The target was Grx1p, a glutaredoxin from Candida, and the binder was a helical miniprotein of 75 residues.

Target sequence: MSSILAWGFNLWYQPPPPTAQTEKEIEHTINSHKIVIYSKTYCPFCDQTKHLLNEQYPQESYEVINLNILDDGLTIQNQLYANTGQYMVPIIFINGQHVGGNSEVQQLHTNGKLQELLNPQKY

Starting binder sequence: QKERIRAEIEIALRKLKFLYRFFKDNPEVAAQFEYLMKKYEKDSDDEEELMEYLKMLVEFYEDLKALLRIMAEQQ

Predicted complex (target, then binder):
Amino acid sequence: MSSILAWGFNLWYQPPPPTAQTEKEIEHTINSHKIVIYSKTYCPFCDQTKHLLNEQYPQESYEVINLNILDDGLTIQNQLYANTGQYMVPIIFINGQHVGGNSEVQQLHTNGKLQELLNPQKY
Amino acid sequence: QKERIRAEIEIALRKLKFLYRFFKDNPEVAAQFEYLMKKYEKDSDDEEELMEYLKMLVEFYEDLKALLRIMAEQQ
């Protein structure tokens, strides 16, 4: 059986489209919390992101959505991929904006830009 | 038993290494793959740590399978 036959069979399969409910759920979540981390329970890079926030930004709360324990977790993950181009967790939003994964957040921290993003007004 | 867990880790690693060939240009996949390979090199004799590592491998493998399926369906 060639790989062309396997992929040709999949050309006629259409995955269920992301629902309008899923898109609204994501939009509500990322706009309801300053920091949203789409995560999984056995995810070392998700743990590194949480560790950074706990150690360097202890005043900041963050919302964790563990996709692997949700009935619609795969649907949410597929919609996040469609919206952002990122599939691998952690998928991180700050102030409703997709910032990337752990490496992007670590870089923002190292450059001082994560503090600016989290505290846009200082007085 | 630890020996059975180690055998399952070897199976998962072989499957991951094969599947990873499709994702070498994805920086987040590459970073997680390298992290897990480096963690494996540190080798543990603790059964709980071995089981946790196996769960990390399985979860990562399932993500790569799902992503590959999506990519294949979208062309």

The site centred on the target's Lys40-to-Phe45 segment and neighbouring Tyr81, Tyr87 and Met88, a largely aromatic surface that the binder initially approached with its second and third helices. All complexes were modelled, and all binding outcomes were predicted from them rather than measured. Each variant was made from, and compared with, the best design so far, termed the template.

## Variant 1: Positions 35, 59 and 70

The model suggested that Y35I/E59R/I70E left affinity far lower than before. In the template, binder Tyr35 lay against target Pro44 and Phe45, binder Glu59 hydrogen-bonded to target Asn68 and the Tyr42 backbone, and binder Ile70 met target Tyr81 and Tyr87. The variant could not be placed reliably. Reversing a charge near target Lys40 or putting a carboxylate against aromatic rings could each have been costly, but their effects were inseparable.

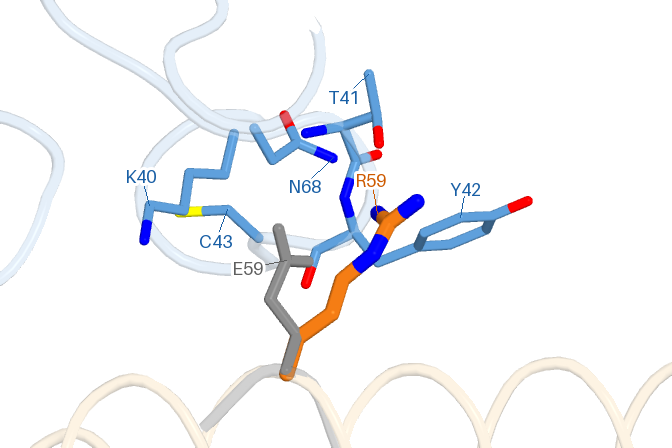
E59R superimposed on the template's pose near target Lys40, Tyr42 and Asn68, with the old side chain gray, the new one orange and target residues blue. In every panel, a dashed line is a polar contact in that particular model; only those that persist from model to model count as bonds in the text.

## Variant 2: Positions 29, 56 and 59

Under V29L/M56R/E59D, predicted binding was worse and the pose shifted. Binder Leu29 retained the contact with target Met88, whereas binder Arg56 kept target Tyr42 but lost Pro44. The shorter binder Asp59 formed a salt bridge with target Lys40 but no longer reached Asn68, and binder Phe60 left target Met88. The new ion pair apparently did not offset the lost contacts.

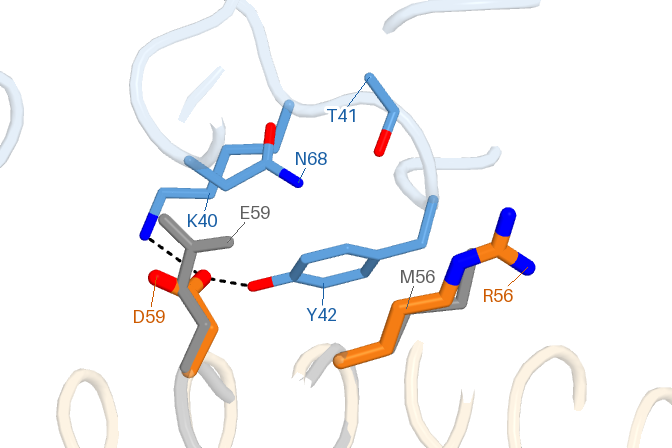
E59D and M56R near target Lys40, Tyr42 and Asn68, with the template superimposed on the new pose.

## Variant 3: Positions 60, 66 and 67

The prediction for F60M/A66Y/L67I pointed to a large loss in affinity. Binder Phe60 had contacted target Met88, while binder Ala66 and Leu67 had rested on target Tyr87, the leucine also reaching Tyr81. No dependable pose emerged. Added bulk at position 66 or altered shapes at the other two may have spoiled the hydrophobic fit.

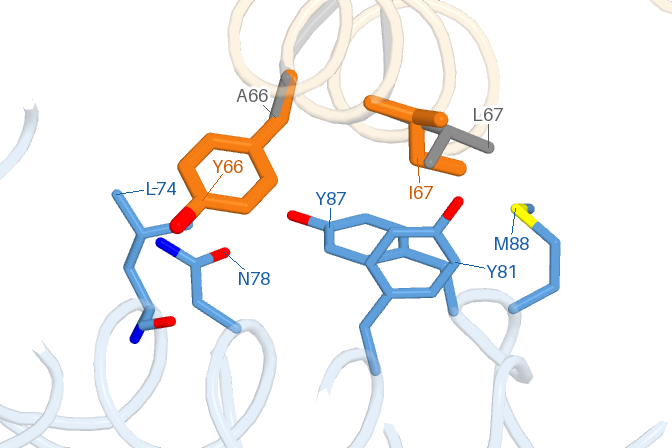
A66Y and L67I superimposed on the template's pose near target Tyr81, Tyr87 and Met88.

## Variant 4: Position 75

Following Q75I, the modelled complex showed essentially unchanged binding. The binder's terminal glutamine had only grazed target Leu11, and isoleucine made no stable contact, so the added hydrophobicity seemingly found no partner. The starting design remained the template.

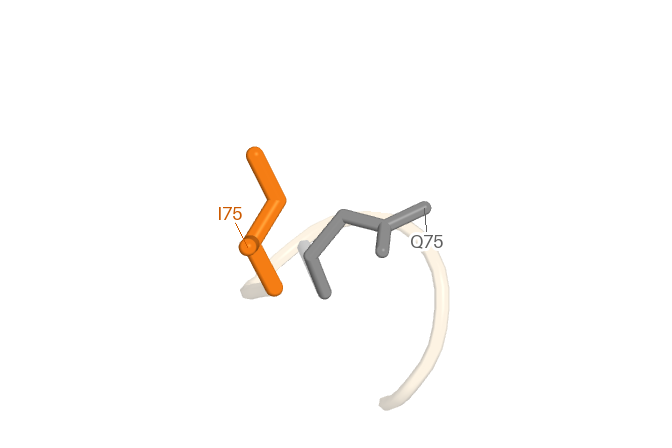
Q75I with the template superimposed on the new pose and no target residue close enough to draw.

## Variant 5: Position 65

The model suggested that K65Q raised affinity for the target. Neither lysine nor glutamine made a steady contact here, although binder Arg69 gained a hydrogen bond to the backbone of target Tyr13. Removing a positive charge one helical turn away may have let the arginine settle, but the contacts did not establish a mechanism. This variant became the template.

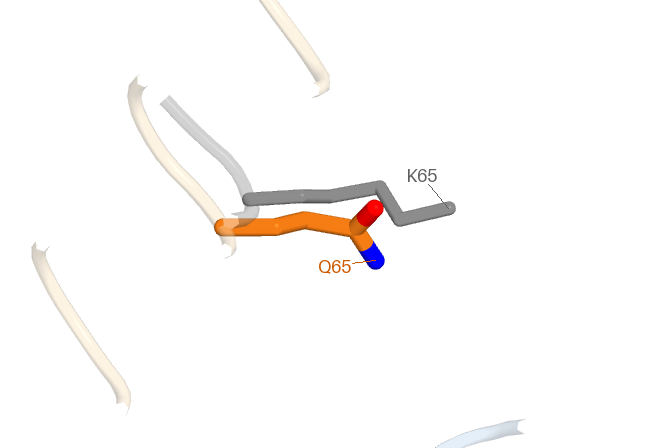
K65Q, with no target residue close enough to draw.

## Variant 6: Positions 66, 73 and 74

Under A66L/E73D/Q74Y, computed binding was worse. Binder Leu66 reached target Tyr13 and Leu74 in addition to Tyr87, which alanine had already touched. Binder positions 73 and 74 lost their faint contacts with target Gln14 and Tyr81, respectively. The richer packing at position 66 thus came with no net benefit, and the contacts did not identify the cause of the decline.

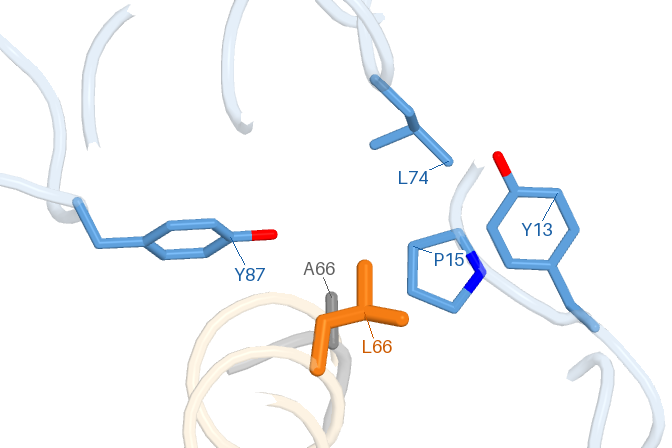
A66L among target Tyr13, Leu74 and Tyr87.

## Variant 7: Position 35

Y35F probably made no real difference to predicted affinity. Binder Phe35 lay against target Pro44 and Phe45 just as the tyrosine had, suggesting that the ring supplied the contact and the hydroxyl was dispensable. The substitution was not retained.

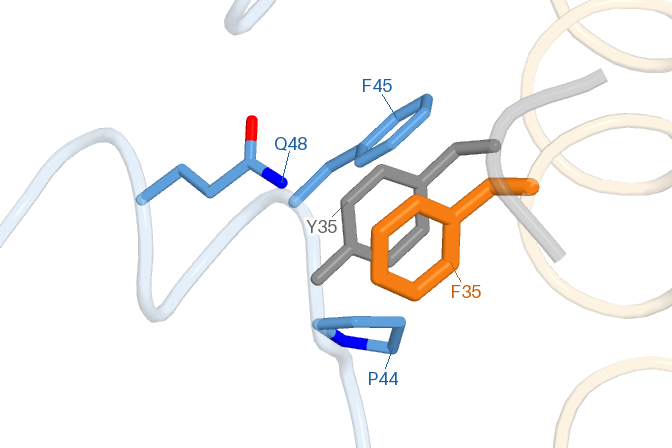
Y35F beside target Pro44 and Phe45.

## Variant 8: Position 63

Following D63N, the complex showed improved predicted binding and a shifted pose. Binder Asp63 had formed a salt bridge with target Lys40 and touched Met88; asparagine instead hydrogen-bonded to target Lys40, Gln77 and Tyr87. An amide can both donate and accept hydrogen bonds and is cheaper to bury than a carboxylate, which may explain why it outweighed the ion pair. Binder Ala31 and Gln32 also gained contacts with target Pro44 and Tyr42, respectively. D63N joined K65Q in the template.

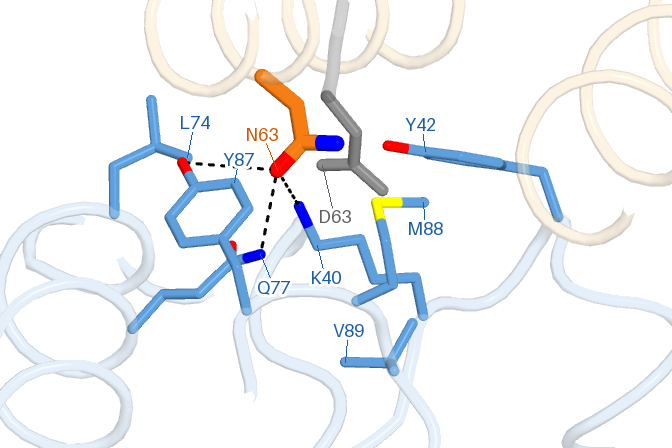
D63N among target Lys40, Gln77, Tyr87 and Met88.

## Variant 9: Positions 49, 62 and 66

The model suggested that E49V/E62Y/A66G left affinity higher than before. Binder Tyr62 kept the glutamate's contact with target Tyr13 and added Leu74, plausibly because a ring suited these hydrophobic neighbours. Binder position 49 remained out of contact, and Gly66, like alanine, only brushed target Tyr87. Binder Asn63 lost its bond to that tyrosine. No substitution could be credited individually, and all three were carried forward.

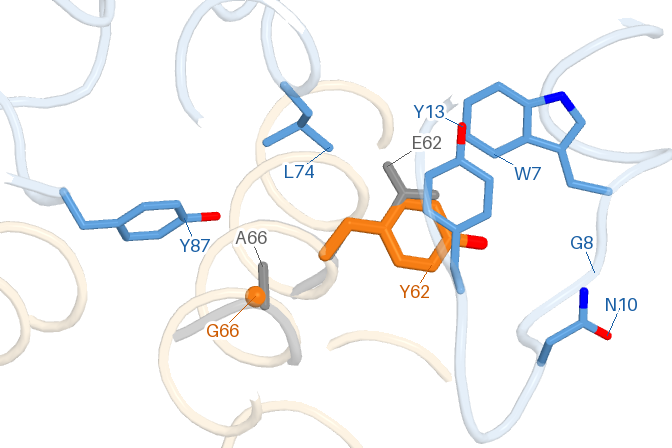
E62Y and A66G near target Trp7, Tyr13, Leu74 and Tyr87.

## Variant 10: Position 59

Under E59T, predicted binding was far worse, and no reliable pose was found. In the template, binder Glu59 formed a salt bridge with target Lys40, hydrogen-bonded to Tyr42 and touched Asn68. Threonine is short, neutral and less favourable in a helix. Together with the earlier variants containing arginine or aspartate here, this suggested a need for both reach and negative charge, although only threonine was tested alone.

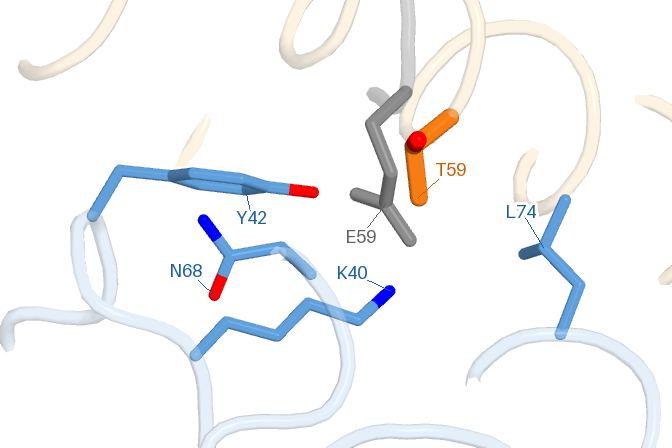
E59T near target Lys40, Tyr42 and Asn68.

## Variant 11: Position 74

The computed result for Q74E indicated little change in affinity. Binder Glu74 preserved the hydrogen bond that glutamine now made to target Tyr81, consistent with either side chain accepting a bond from the phenolic hydroxyl. Some binder contacts with target Ile4 and Leu5 were rearranged, and the template was kept.

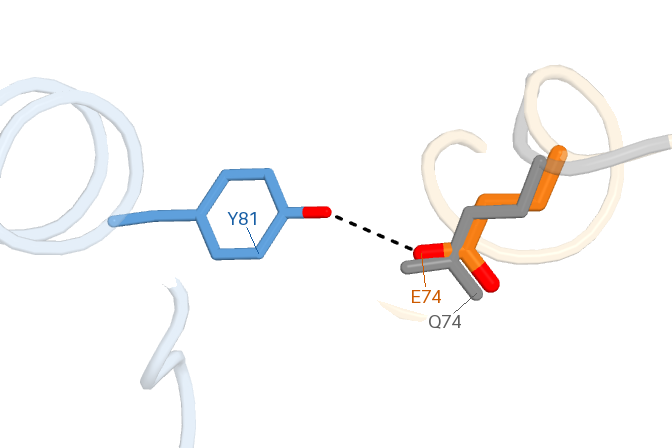
Q74E beside target Tyr81.

## Variant 12: Position 63

Following N63F, the modelled complex showed severely impaired binding. Binder Phe63 pressed against target Gln77, Tyr87 and Met88, but gave up the asparagine's hydrogen bonds to Lys40 and Gln77. Despite the hydrophobic residues nearby, this position appeared to need a compact polar group, since a ring would leave those target side chains without their partner.

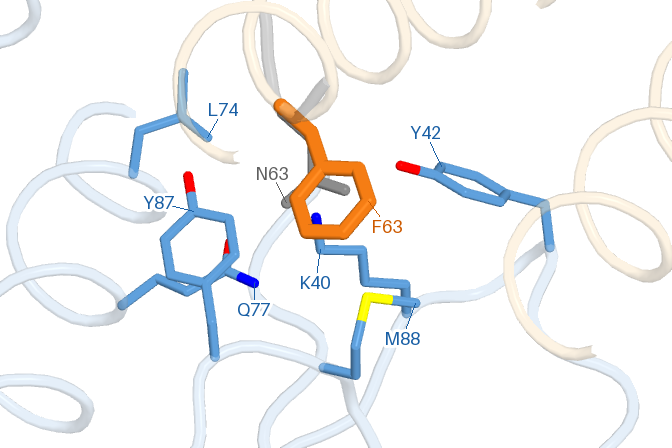
N63F among target Lys40, Gln77, Tyr87 and Met88.

## Variant 13: Position 7

The model suggested that A7E left affinity about where it was. Neither side chain at this position in the binder's first helix made a lasting target contact, so the new charge probably faced solvent. It was not adopted.

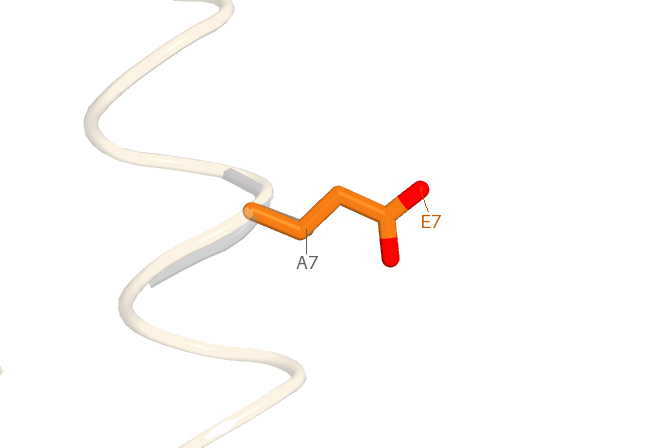
A7E, with no target residue close enough to draw.

## Variant 14: Position 32

Under Q32E, predicted binding was far worse. Binder Gln32 had lain against target Tyr42 and Cys43, whereas glutamate kept only Tyr42. Because the two side chains are nearly identical in shape, charge was the likely cause. A carboxylate would be costly to desolvate here and could be repelled by the cysteine if that were ionized.

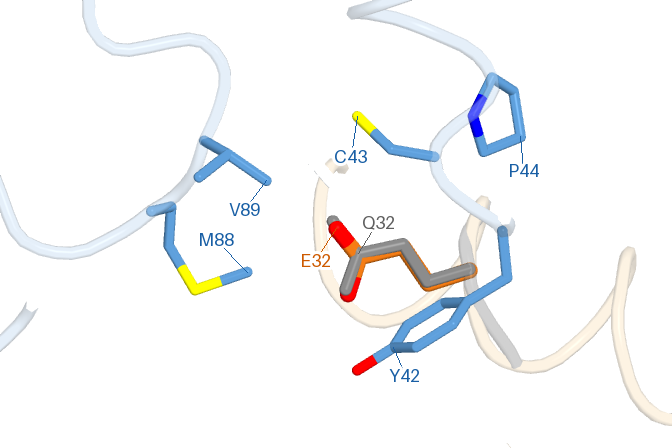
Q32E near target Tyr42, Cys43 and Pro44.

## Variant 15: Positions 35, 73 and 74

For Y35F/E73A/Q74E, the likeliest reading was no real difference in predicted affinity. Binder Phe35 kept the tyrosine's contacts, by now with target Tyr42 and Pro44, and binder Glu74 kept the bond to target Tyr81. Binder position 73 was out of contact before and after. This agreed with the single substitutions at positions 35 and 74, and the template was unchanged.

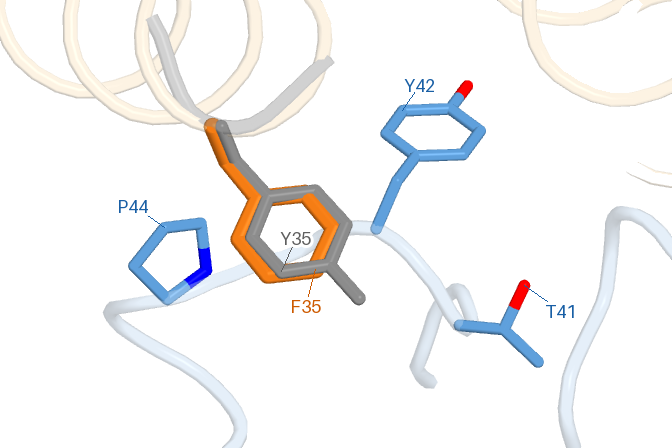
Y35F beside target Tyr42 and Pro44.

## Variant 16: Position 36

Following L36V, the complex showed much the same computed binding. Binder Val36 still touched target Tyr42, suggesting that a smaller aliphatic side chain sufficed, although binder Val58 lost contact with target Ile4. Leucine was retained.

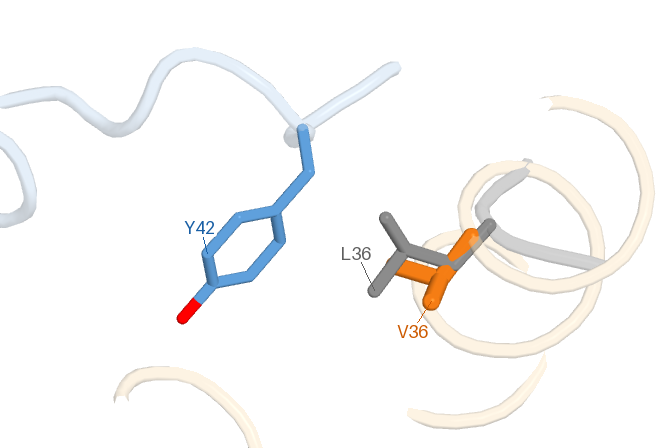
L36V beside target Tyr42.

## The resulting design and its interface

The best design was variant 9, carrying E49V/E62Y/D63N/K65Q/A66G. Its interface was modelled with confidence, and its predicted binding was far better than that of the starting design.

Final binder sequence: QKERIRAEIEIALRKLKFLYRFFKDNPEVAAQFEYLMKKYEKDSDDEEVLMEYLKMLVEFYYNLQGLLRIMAEQQ

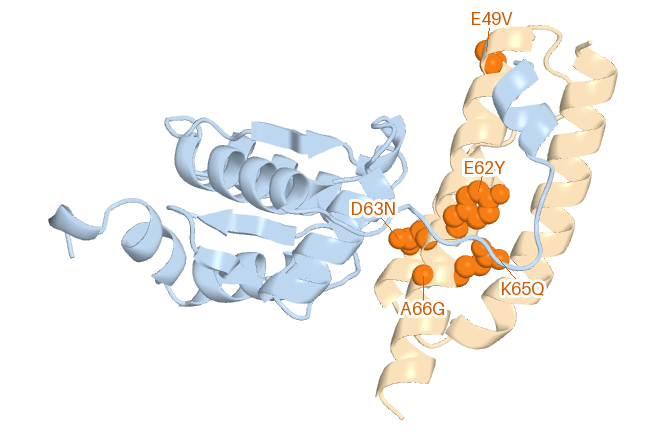
The final complex, with the target pale blue, the binder pale orange and side chains differing from the start shown as orange spheres.

The predictions favoured a precisely matched polar core surrounded by hydrophobic packing. On the binder, this meant glutamate at 59 to engage target Lys40 and Tyr42, asparagine at 63 to bridge target Lys40 and Gln77, and neutral glutamine at 32 beside target Cys43. Glutamine was also preferred to lysine at binder position 65, where it ultimately bonded to the backbone of target Leu11.

Around this core, either aromatic residue tested at binder position 35 served against target Tyr42 and Pro44. Binder Leu67 and Ile70 covered the target's Tyr81, Tyr87 and Met88 patch, and binder Tyr62 met target Tyr13 and Leu74, though none was tested alone. The target's N-terminal Ile4, Leu5, Trp7 and Phe9 added contacts with the binder's first and third helices. Binder positions 7, 36, 74 and 75 tolerated the substitutions tried.

The changes to avoid, by these predictions, were a short neutral residue at binder position 59, a carboxylate at 32, and a bulky ring or, less severely, a carboxylate at 63. Large side chains at 66 were also suspect, though that evidence came only from combined substitutions.